Side-chain recognition of HypA by an antibody Fv

The target is a bacterial sequence annotated as the hydrogenase maturation nickel metallochaperone HypA. Its binding site consists mostly of loops, with a few helical residues, and presents several proline and aromatic rings.

Target sequence: MCDCGSSRTPGSGPFASGRELVEFVLNAHGGTVALSELPGGGLEHDCQGCGSHFVLKTFVQSCPACGGVHAVSPPRADDPQAIQYAGKDFALQLAA

Starting antibody Fv: VH: QITLKESGPTLVKPTQTLTLTCTFSGFSLTTSYLEISWIRQPPGKALEWLASIFSYGFKLYNPSLKSRLTVTKDTSKNQVVLTMTNMDPVDTATYYCARSLGHGFDYWGQGTLVTVSS VL: DIQMTQSPSSLSTSVGDRVTITCRASQDIGDFLAWYQQKPGKAPKLLIYDATSLQSGVASRFSGSGSGTDFTFTISSLQPEDVATYFCQQEYQFIPTFGQGTKLEIK

Folding the sequences together gives this model.
Amino acid sequence: MCDCGSSRTPGSGPFASGRELVEFVLNAHGGTVALSELPGGGLEHDCQGCGSHFVLKTFVQSCPACGGVHAVSPPRADDPQAIQYAGKDFALQLAA
Amino acid sequence: QITLKESGPTLVKPTQTLTLTCTFSGFSLTTSYLEISWIRQPPGKALEWLASIFSYGFKLYNPSLKSRLTVTKDTSKNQVVLTMTNMDPVDTATYYCARSLGHGFDYWGQGTLVTVSS
Amino acid sequence: DIQMTQSPSSLSTSVGDRVTITCRASQDIGDFLAWYQQKPGKAPKLLIYDATSLQSGVASRFSGSGSGTDFTFTISSLQPEDVATYFCQQEYQFIPTFGQGTKLEIK
Repeated sequence: MCDCGSSRTPGSGPFASGRELVEFVLNAHGGTVALSELPGGGLEHDCQGCGSHFVLKTFVQSCPACGGVHAVSPPRADDPQAIQYAGKDFALQLAA
Repeated sequence: QITLKESGPTLVKPTQTLTLTCTFSGFSLTTSYLEISWIRQPPGKALEWLASIFSYGFKLYNPSLKSRLTVTKDTSKNQVVLTMTNMDPVDTATYYCARSLGHGFDYWGQGTLVTVSS
Repeated sequence: DIQMTQSPSSLSTSVGDRVTITCRASQDIGDFLAWYQQKPGKAPKLLIYDATSLQSGVASRFSGSGSGTDFTFTISSLQPEDVATYFCQQEYQFIPTFGQGTKLEIK
């Protein structure tokens, strides 16, 4: 279970999966949150899909090695443990 | 005990800039998951969210008002400041600051009525 | 933006009666809904968060139910001190919007 939904309560968010949180953040404020930069140059973490190290610099970002989509919600955006992963079968709208 | 209090002018002329300060005690701006928000209520009408600021400094603004709003914080003074430009009589409202730790707005200031009149 | 529509706009009933107030969201908001009590000249007081969770220190006669688009707030047995305006608030997509309120009075 995802613990970083818009409820902002660890372990109590309404989302059953990281994909649901990623999709929620993608649509927040008409999509403008997803493109916003995280403070402090972003959050360092290992891609949950492939294990490659990268910095999440925006609220939603694809792993540069495998394309795995990750996000963090605004209430949790200073905590790398709050980063959620959309799973292997999810891709951003690549035609963008 | 957790408290928030709004301060600033109660009368503003049209076109002037409103500056309101939220001063709080019983918690710090470094609190995990903290959001401080400005919310207003015109007389007899529904509440309207204006802006939020998070403990790490990220800000969100009501899209319909974004060009007029600035929110900032001062961690050492336990203050959050709202600035709203180009005030108009339709902006007459009670202005609240409120906090959230992810469970709705659990604490509110008493509110300050701001009247915008010539 | 997500519009919240409350029903009824006002309600007059007796001490001890069960009170029911509803909110409808213009789109699915999951359980991102809170209920507040506001007395004249006072700030709102949070009663219910996440649609169904009772805020600490709030009397157990208050409850909330629902998810998605239709939400219900209930006072199981109205007390004299419950005279107030009640309203819902959603925070889906981090743009909070509020219902217009329901004014509750005692006959």

Every structure and outcome described here is computed, and none is measured. Residues are numbered sequentially along each chain, without an antibody numbering scheme.

At the start, heavy-chain Phe54, Tyr56 and Phe58 and light-chain Phe94 surround target Pro74, while heavy-chain Trp49 and Leu60 and light-chain Ile95 lie against target His29. Each step mutates the best design so far, called the incumbent, and is compared with it.

Step 1. Heavy-chain Y56F/F58L is predicted to leave the Fv's hold on the target looser. In the incumbent, heavy-chain Tyr56 lies against target Pro39, Pro74 and Ala77 and hydrogen-bonds to the Pro74 backbone, while heavy-chain Phe58 meets target Ser36, Phe59 and Pro74. The variant cannot be placed reliably. Losing the hydroxyl, the neighbouring ring or both may be responsible, and the starting design stays.

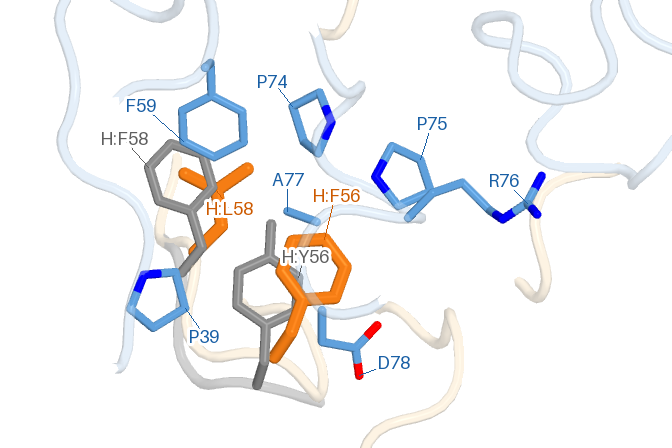
Heavy-chain Y56F/F58L is laid onto the earlier pose, with old side chains gray, new ones orange, and target residues, including Pro39, Phe59 and Pro74, blue. Dashes in these pictures mark polar contacts in a single prediction; the text goes by what most predictions agree on, which may be fewer bonds.

Step 2. The mutant with heavy-chain G102I and light-chain F94L should, by prediction, bind more avidly than the incumbent. Isoleucine reaches target Phe15, where glycine had no steady partner. Leucine keeps target Phe24 and Pro74 and adds Pro75, but gives up Ala28 and a backbone hydrogen bond to His29. The pose shifts, and light-chain Tyr92 gains target Gly13. Better nonpolar packing is a plausible cause, though neither mutation can be credited alone. Both are carried forward.

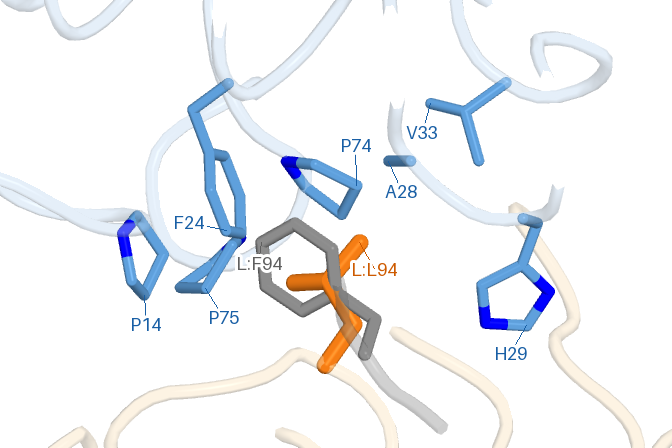
Light-chain F94L is shown with target Phe24, Ala28, His29, Pro74 and Pro75.

Step 3. Heavy-chain Y56H/L60K leaves the Fv a far weaker predicted binder. The incumbent's tyrosine spans target Pro39, Phe59, Pro74, Ala77 and Asp78, and its leucine rests on target His29. No dependable pose emerges for the variant, which is dropped. Histidine may be too short to reproduce tyrosine's bond to the target backbone, and lysine brings charge to a contact made by hydrocarbon.

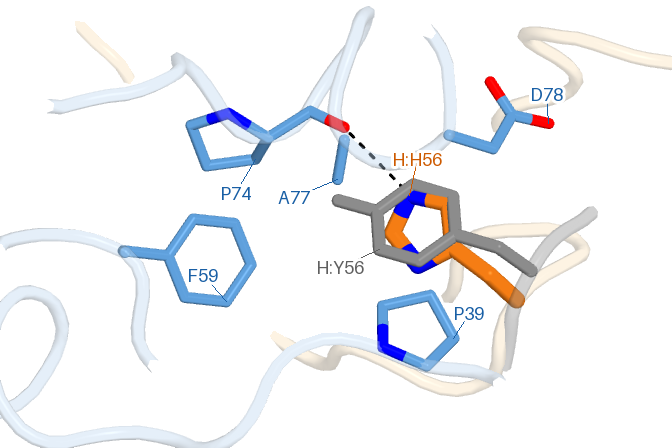
Heavy-chain Y56H is shown with target Pro39, Phe59, Pro74, Ala77 and Asp78.

Step 4. The heavy-chain Y33V/Y56N variant is computed to perform far worse than the incumbent. Heavy-chain Tyr33, in CDR-H1, had lain against target Arg76 and Asp79 and hydrogen-bonded to the latter, while heavy-chain Tyr56 covered the patch around target Pro74. The variant's placement is uncertain, but two short side chains probably cannot span the surface of two tyrosines. Neither is kept.

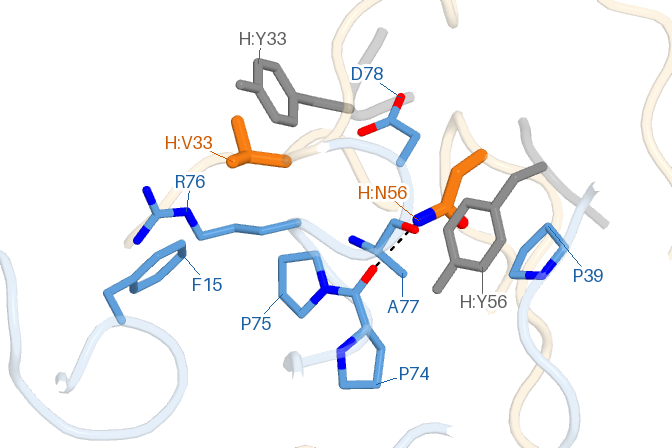
Heavy-chain Y33V/Y56N appears beside target Pro39, Pro74 and Arg76.

Step 5. Once heavy-chain F54I and light-chain Y92K are introduced, the Fv is expected to become a much weaker binder. The phenylalanine had covered target Pro74 and Pro75, and the tyrosine target Ser12 and Gly13. Flat rings fit well against prolines and exposed backbone, so their removal may explain why the variant finds no convincing pose. The incumbent stands.

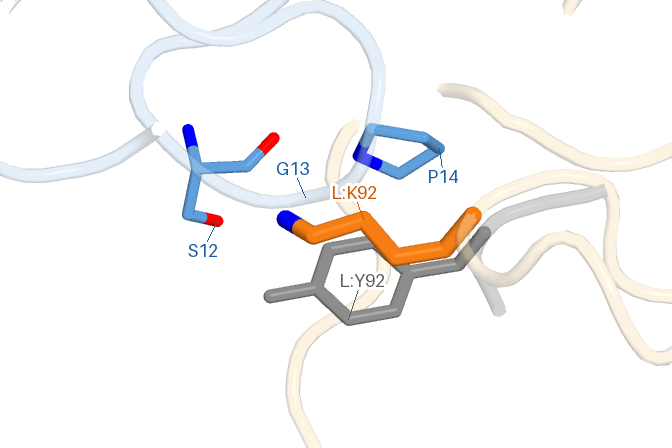
Light-chain Y92K is laid onto the earlier pose beside target Ser12, Gly13 and Pro14.

Step 6. Heavy-chain H103F with light-chain Y49Q leaves the modelled hold on the target tighter. The first position lies in CDR-H3 and the second in the framework. Neither has a steady target contact before or after, so the contacts do not explain the gain. Both mutations enter the incumbent.

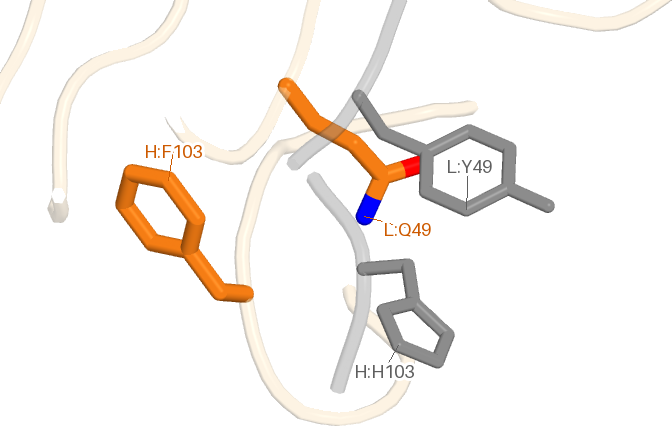
Heavy-chain H103F and light-chain Y49Q are shown, with no target residue near enough to draw.

Step 7. The heavy-chain Y33L/G57L mutant is expected to bind less avidly than the incumbent. Heavy-chain position 33 trades its contact with target Arg76 and hydrogen bond to Asp79 for packing and a backbone hydrogen bond with target Pro75. Heavy-chain Gly57 had grazed target Pro39, and leucine there finds no partner. Although contacts form elsewhere, heavy-chain Tyr56 loses target Phe59 and Asp78, suggesting that replacing the adjacent glycine may disturb CDR-H2. The pair is discarded.

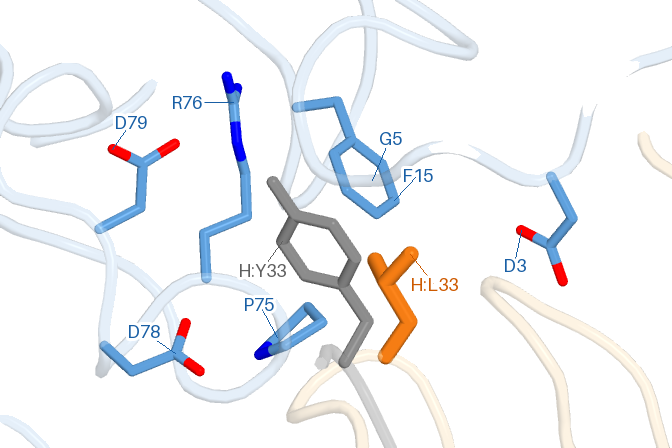
Heavy-chain Y33L is shown with target Pro75, Arg76 and Asp79.

Step 8. Light-chain Y92Q/L94V leaves the Fv a far weaker binder in the prediction. Glutamine only brushes the target, where tyrosine had rested on its Gly13. Valine retains target Phe24 and Pro74 but lacks the incumbent leucine's contacts with Pro14 and Pro75 and its backbone bond to His29, which is present in this comparison. Heavy-chain Trp49 also loses target His29. The smaller side chains seem to underfill the site, despite a new contact between light-chain Asp50 and target Arg8, and are not retained.

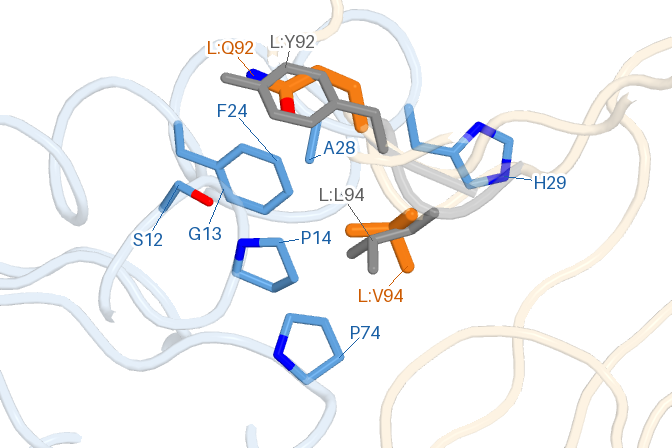
Light-chain Y92Q/L94V appears with target Gly13, Pro14, Phe24, His29 and Pro74.

Step 9. The heavy-chain F58I/I102Y variant is predicted to perform far worse than the incumbent. The mutations remove a ring from target Ser36, Pro39, Phe59 and Pro74 and add one where isoleucine met target Phe15. Lost coverage at the first site or crowding at the second could be the cause, but without a trustworthy pose neither can be confirmed. The incumbent remains.

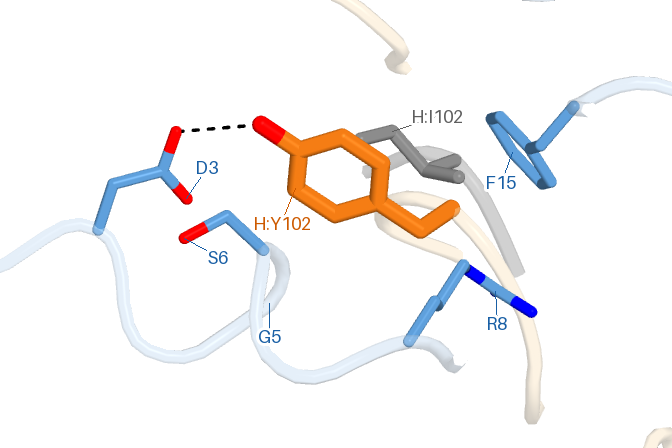
Heavy-chain I102Y is shown with target Gly5, Arg8 and Phe15.

Step 10. Once heavy-chain F58L and light-chain L94F are introduced, predicted binding becomes much weaker. The restored light-chain phenylalanine keeps all of leucine's contacts and adds target Ala28. Heavy-chain Leu58, however, holds target Phe59 and Pro74 without reaching Ser36 or Pro39, and heavy-chain Phe54 and Tyr56 lose target Pro75 and Asp78, respectively. The losses cluster in CDR-H2, which suggests that its ring is missed. Neither mutation is adopted.

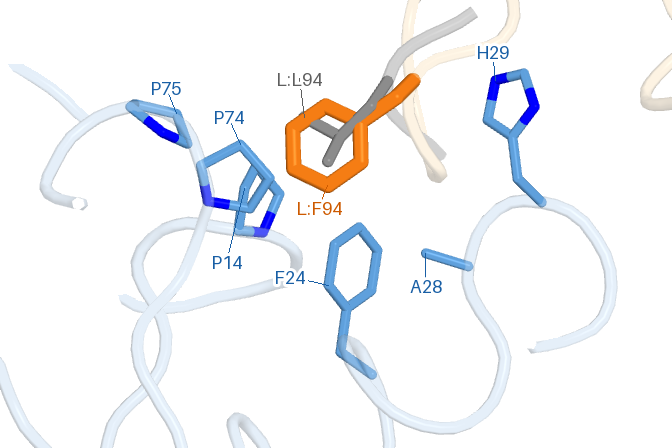
Light-chain L94F appears among target Pro14, Phe24, Ala28, His29 and Pro74.

Step 11. Heavy-chain Y33E/I102G leaves the computed hold on the target tighter. Where tyrosine touched target Arg76 and bonded to Asp79, glutamate forms a salt bridge with Arg76, lies against Phe15 and Pro75, and makes a backbone hydrogen bond with Pro75. Glycine gives up isoleucine's packing against target Phe15 for glancing contacts. As the pose shifts, heavy-chain Phe58 gains target Val33, light-chain Tyr92 gains target Phe24, and heavy-chain Tyr56 loses target Asp78. Leucine made the same backbone bond in step 7, so the charge pair is the more distinctive feature, although glycine may supply room for the shift. Both mutations are carried forward.

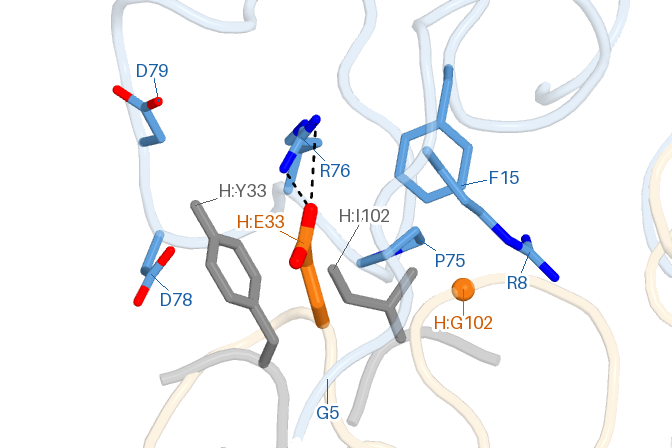
Heavy-chain Y33E/I102G is shown with target Phe15, Pro75, Arg76 and Asp79.

Step 12. The heavy-chain Y56R/F103R mutant is predicted to bind far less avidly than the incumbent. In a shifted pose, heavy-chain Arg56 forms a salt bridge with target Asp78 but abandons Pro39, Pro74 and Ala77, along with the backbone hydrogen bond. Heavy-chain Phe103 had come to rest against target Arg8, whereas arginine there only skims target Phe15 and may be repelled by the like charge. A new salt bridge apparently cannot repay these losses, and the incumbent stands.

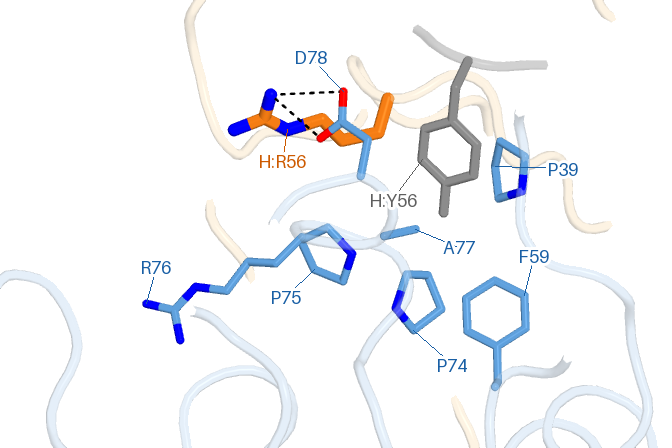
Heavy-chain Y56R is shown with target Pro39, Pro74, Ala77 and Asp78.

Step 13. Heavy-chain L60E/F103E is expected to leave the Fv a far weaker binder. Leucine had covered target His29 and phenylalanine target Arg8, and the variant has no reliable pose. Glutamate might seem a natural partner for either target residue, but these contacts may depend on nonpolar surface, and stripping water from a carboxylate is costly. Both mutations are dropped.

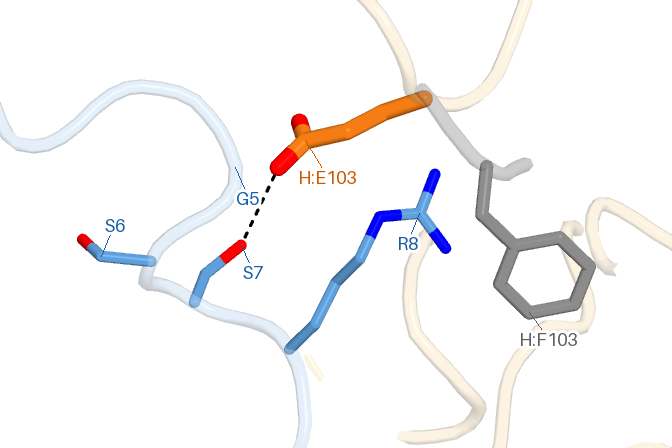
Heavy-chain F103E appears beside target Gly5, Ser6, Ser7 and Arg8.

Step 14. The variant with heavy-chain L60H and light-chain Q49V is modelled to perform far worse than the incumbent. It cannot be positioned with confidence and is set aside. The glutamine had only grazed target Arg8, whereas the leucine lay against target His29. The more polar histidine is therefore the likelier cause, though an indirect effect of the framework valine remains possible.

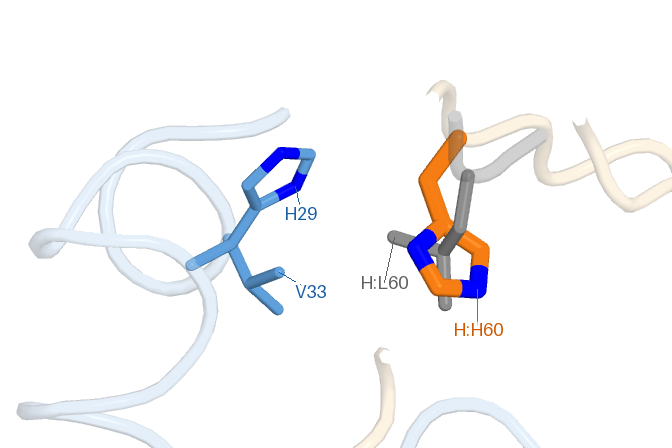
Heavy-chain L60H is shown with target His29 and Val33.

Step 15. Once heavy-chain R99L/Y107E is introduced, the Fv becomes a weaker predicted binder. The arginine had no steady target contact, the tyrosine only brushed target Asp3, and neither replacement engages the target. Heavy-chain Glu33 nevertheless loses its packing against target Pro75. Direct contacts explain little here, though the two ends of CDR-H3 may support nearby loops. The incumbent is unchanged.

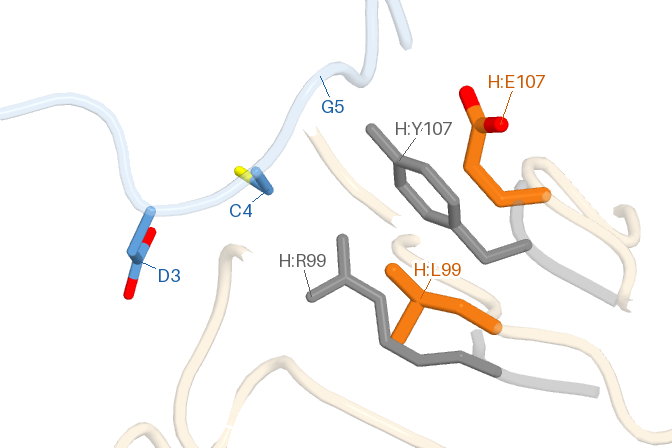
Heavy-chain R99L/Y107E appears with target Asp3, Cys4 and Gly5.

Step 16. Heavy-chain L60V/G104A leaves the predicted hold far looser. Valine still meets target His29, as leucine did, and neither glycine nor alanine has a steady partner. Light-chain Phe32 even gains target Ser12, so the contacts do not account for the decline. Valine's shorter reach or a stiffer CDR-H3 might contribute. Neither mutation is kept.

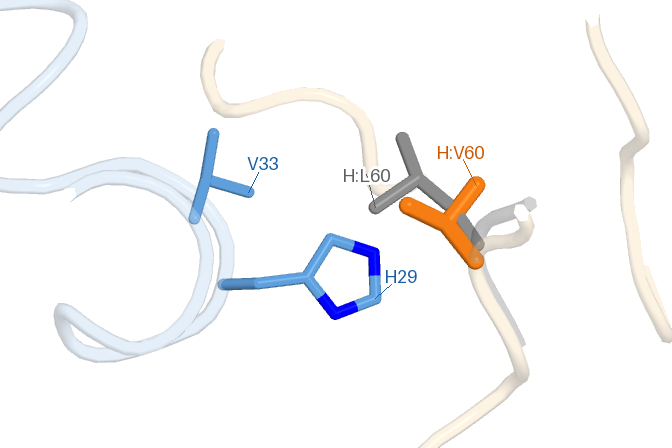
Heavy-chain L60V is shown with target His29 and Val33.

Step 17. The mutant with heavy-chain F58L and light-chain L94F, now made on the current incumbent, is expected to bind less avidly. Heavy-chain Leu58 keeps target Pro74 but loses Val33, Ser36 and Phe59. Light-chain Phe94 adds target Pro14 but loses the backbone bond to His29. The salt bridge from heavy-chain Glu33 to target Arg76 also disappears, and heavy-chain Phe54 leaves target Pro75. As in step 10, thinner CDR-H2 packing accompanies the decline, and the pair is rejected.

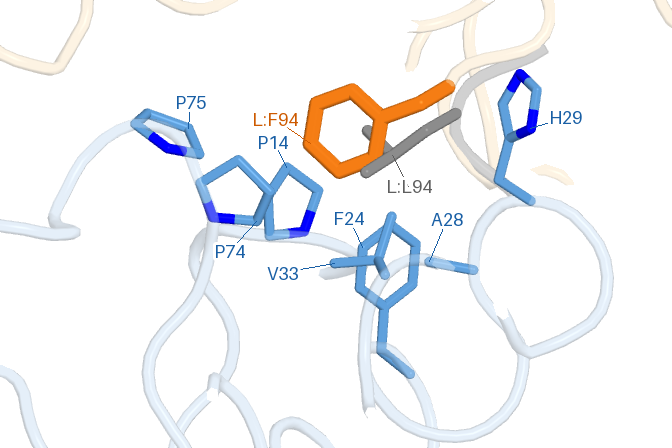
Light-chain L94F is shown with target Pro14, Phe24, His29, Val33 and Pro74.

Step 18. Heavy-chain H103 is restored by F103H and paired with light-chain F32N, leaving the Fv a weaker computed binder. Histidine lies against target Phe15 in place of Arg8. Light-chain Phe32, in CDR-L1, had covered target Gly13, Pro14 and Phe24, whereas asparagine merely skims Ser12, Gly13 and Pro14. Light-chain Leu94 gains target Pro14, but light-chain Gln93 loses its backbone bond with target His29. Reduced nonpolar coverage is a plausible cause, and the incumbent stays.

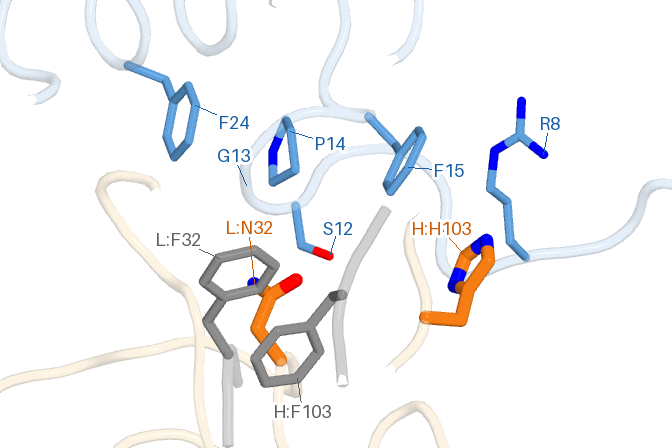
Light-chain F32N and heavy-chain F103H appear with target Arg8, Gly13, Pro14, Phe15 and Phe24.

The best design overall is that of step 11, predicted to bind far better than the start and with a confidently modelled interface. It carries heavy-chain Y33E/H103F and light-chain Y49Q/F94L, with heavy-chain position 102 back at glycine.

Final antibody Fv: VH: QITLKESGPTLVKPTQTLTLTCTFSGFSLTTSELEISWIRQPPGKALEWLASIFSYGFKLYNPSLKSRLTVTKDTSKNQVVLTMTNMDPVDTATYYCARSLGFGFDYWGQGTLVTVSS VL: DIQMTQSPSSLSTSVGDRVTITCRASQDIGDFLAWYQQKPGKAPKLLIQDATSLQSGVASRFSGSGSGTDFTFTISSLQPEDVATYFCQQEYQLIPTFGQGTKLEIK

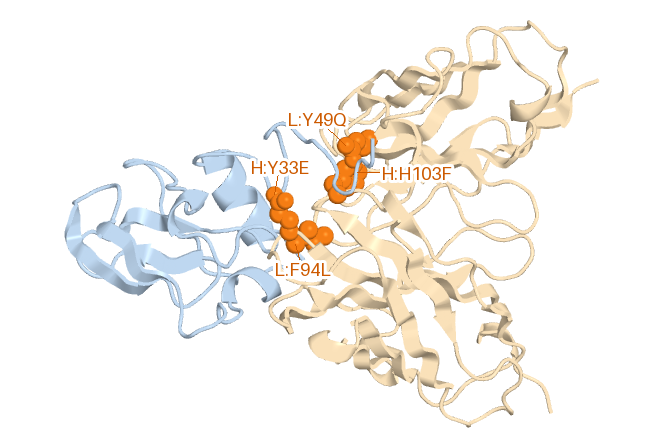
The whole final complex is shown with the target pale blue, the binder pale orange, and side chains that differ from the start as orange spheres.

Because the mutations come in pairs, preferences at single positions are inferences. The predictions chiefly favor an aromatic cluster around target Pro74, made of heavy-chain Phe54, Tyr56 and Phe58, with the tyrosine bonding to the target backbone. At target His29 they favor nonpolar packing from heavy-chain Leu60, alongside heavy-chain Trp49 and light-chain Ile95, with backbone hydrogen bonds from light-chain Gln93 and Leu94.

Around this core, they favor rings at light-chain positions 32 and 92 and leucine at 94, all meeting target Phe24. On the heavy chain they favor Glu33 opposite target Arg76, accompanied by Gly102, and Phe103 against target Arg8. They disfavor shrinking the CDR-H2 rings, replacing heavy-chain Leu60 with a charged, polar or shorter residue, altering both ends of CDR-H3, and giving up broad packing around target Pro74 for a salt bridge at its edge.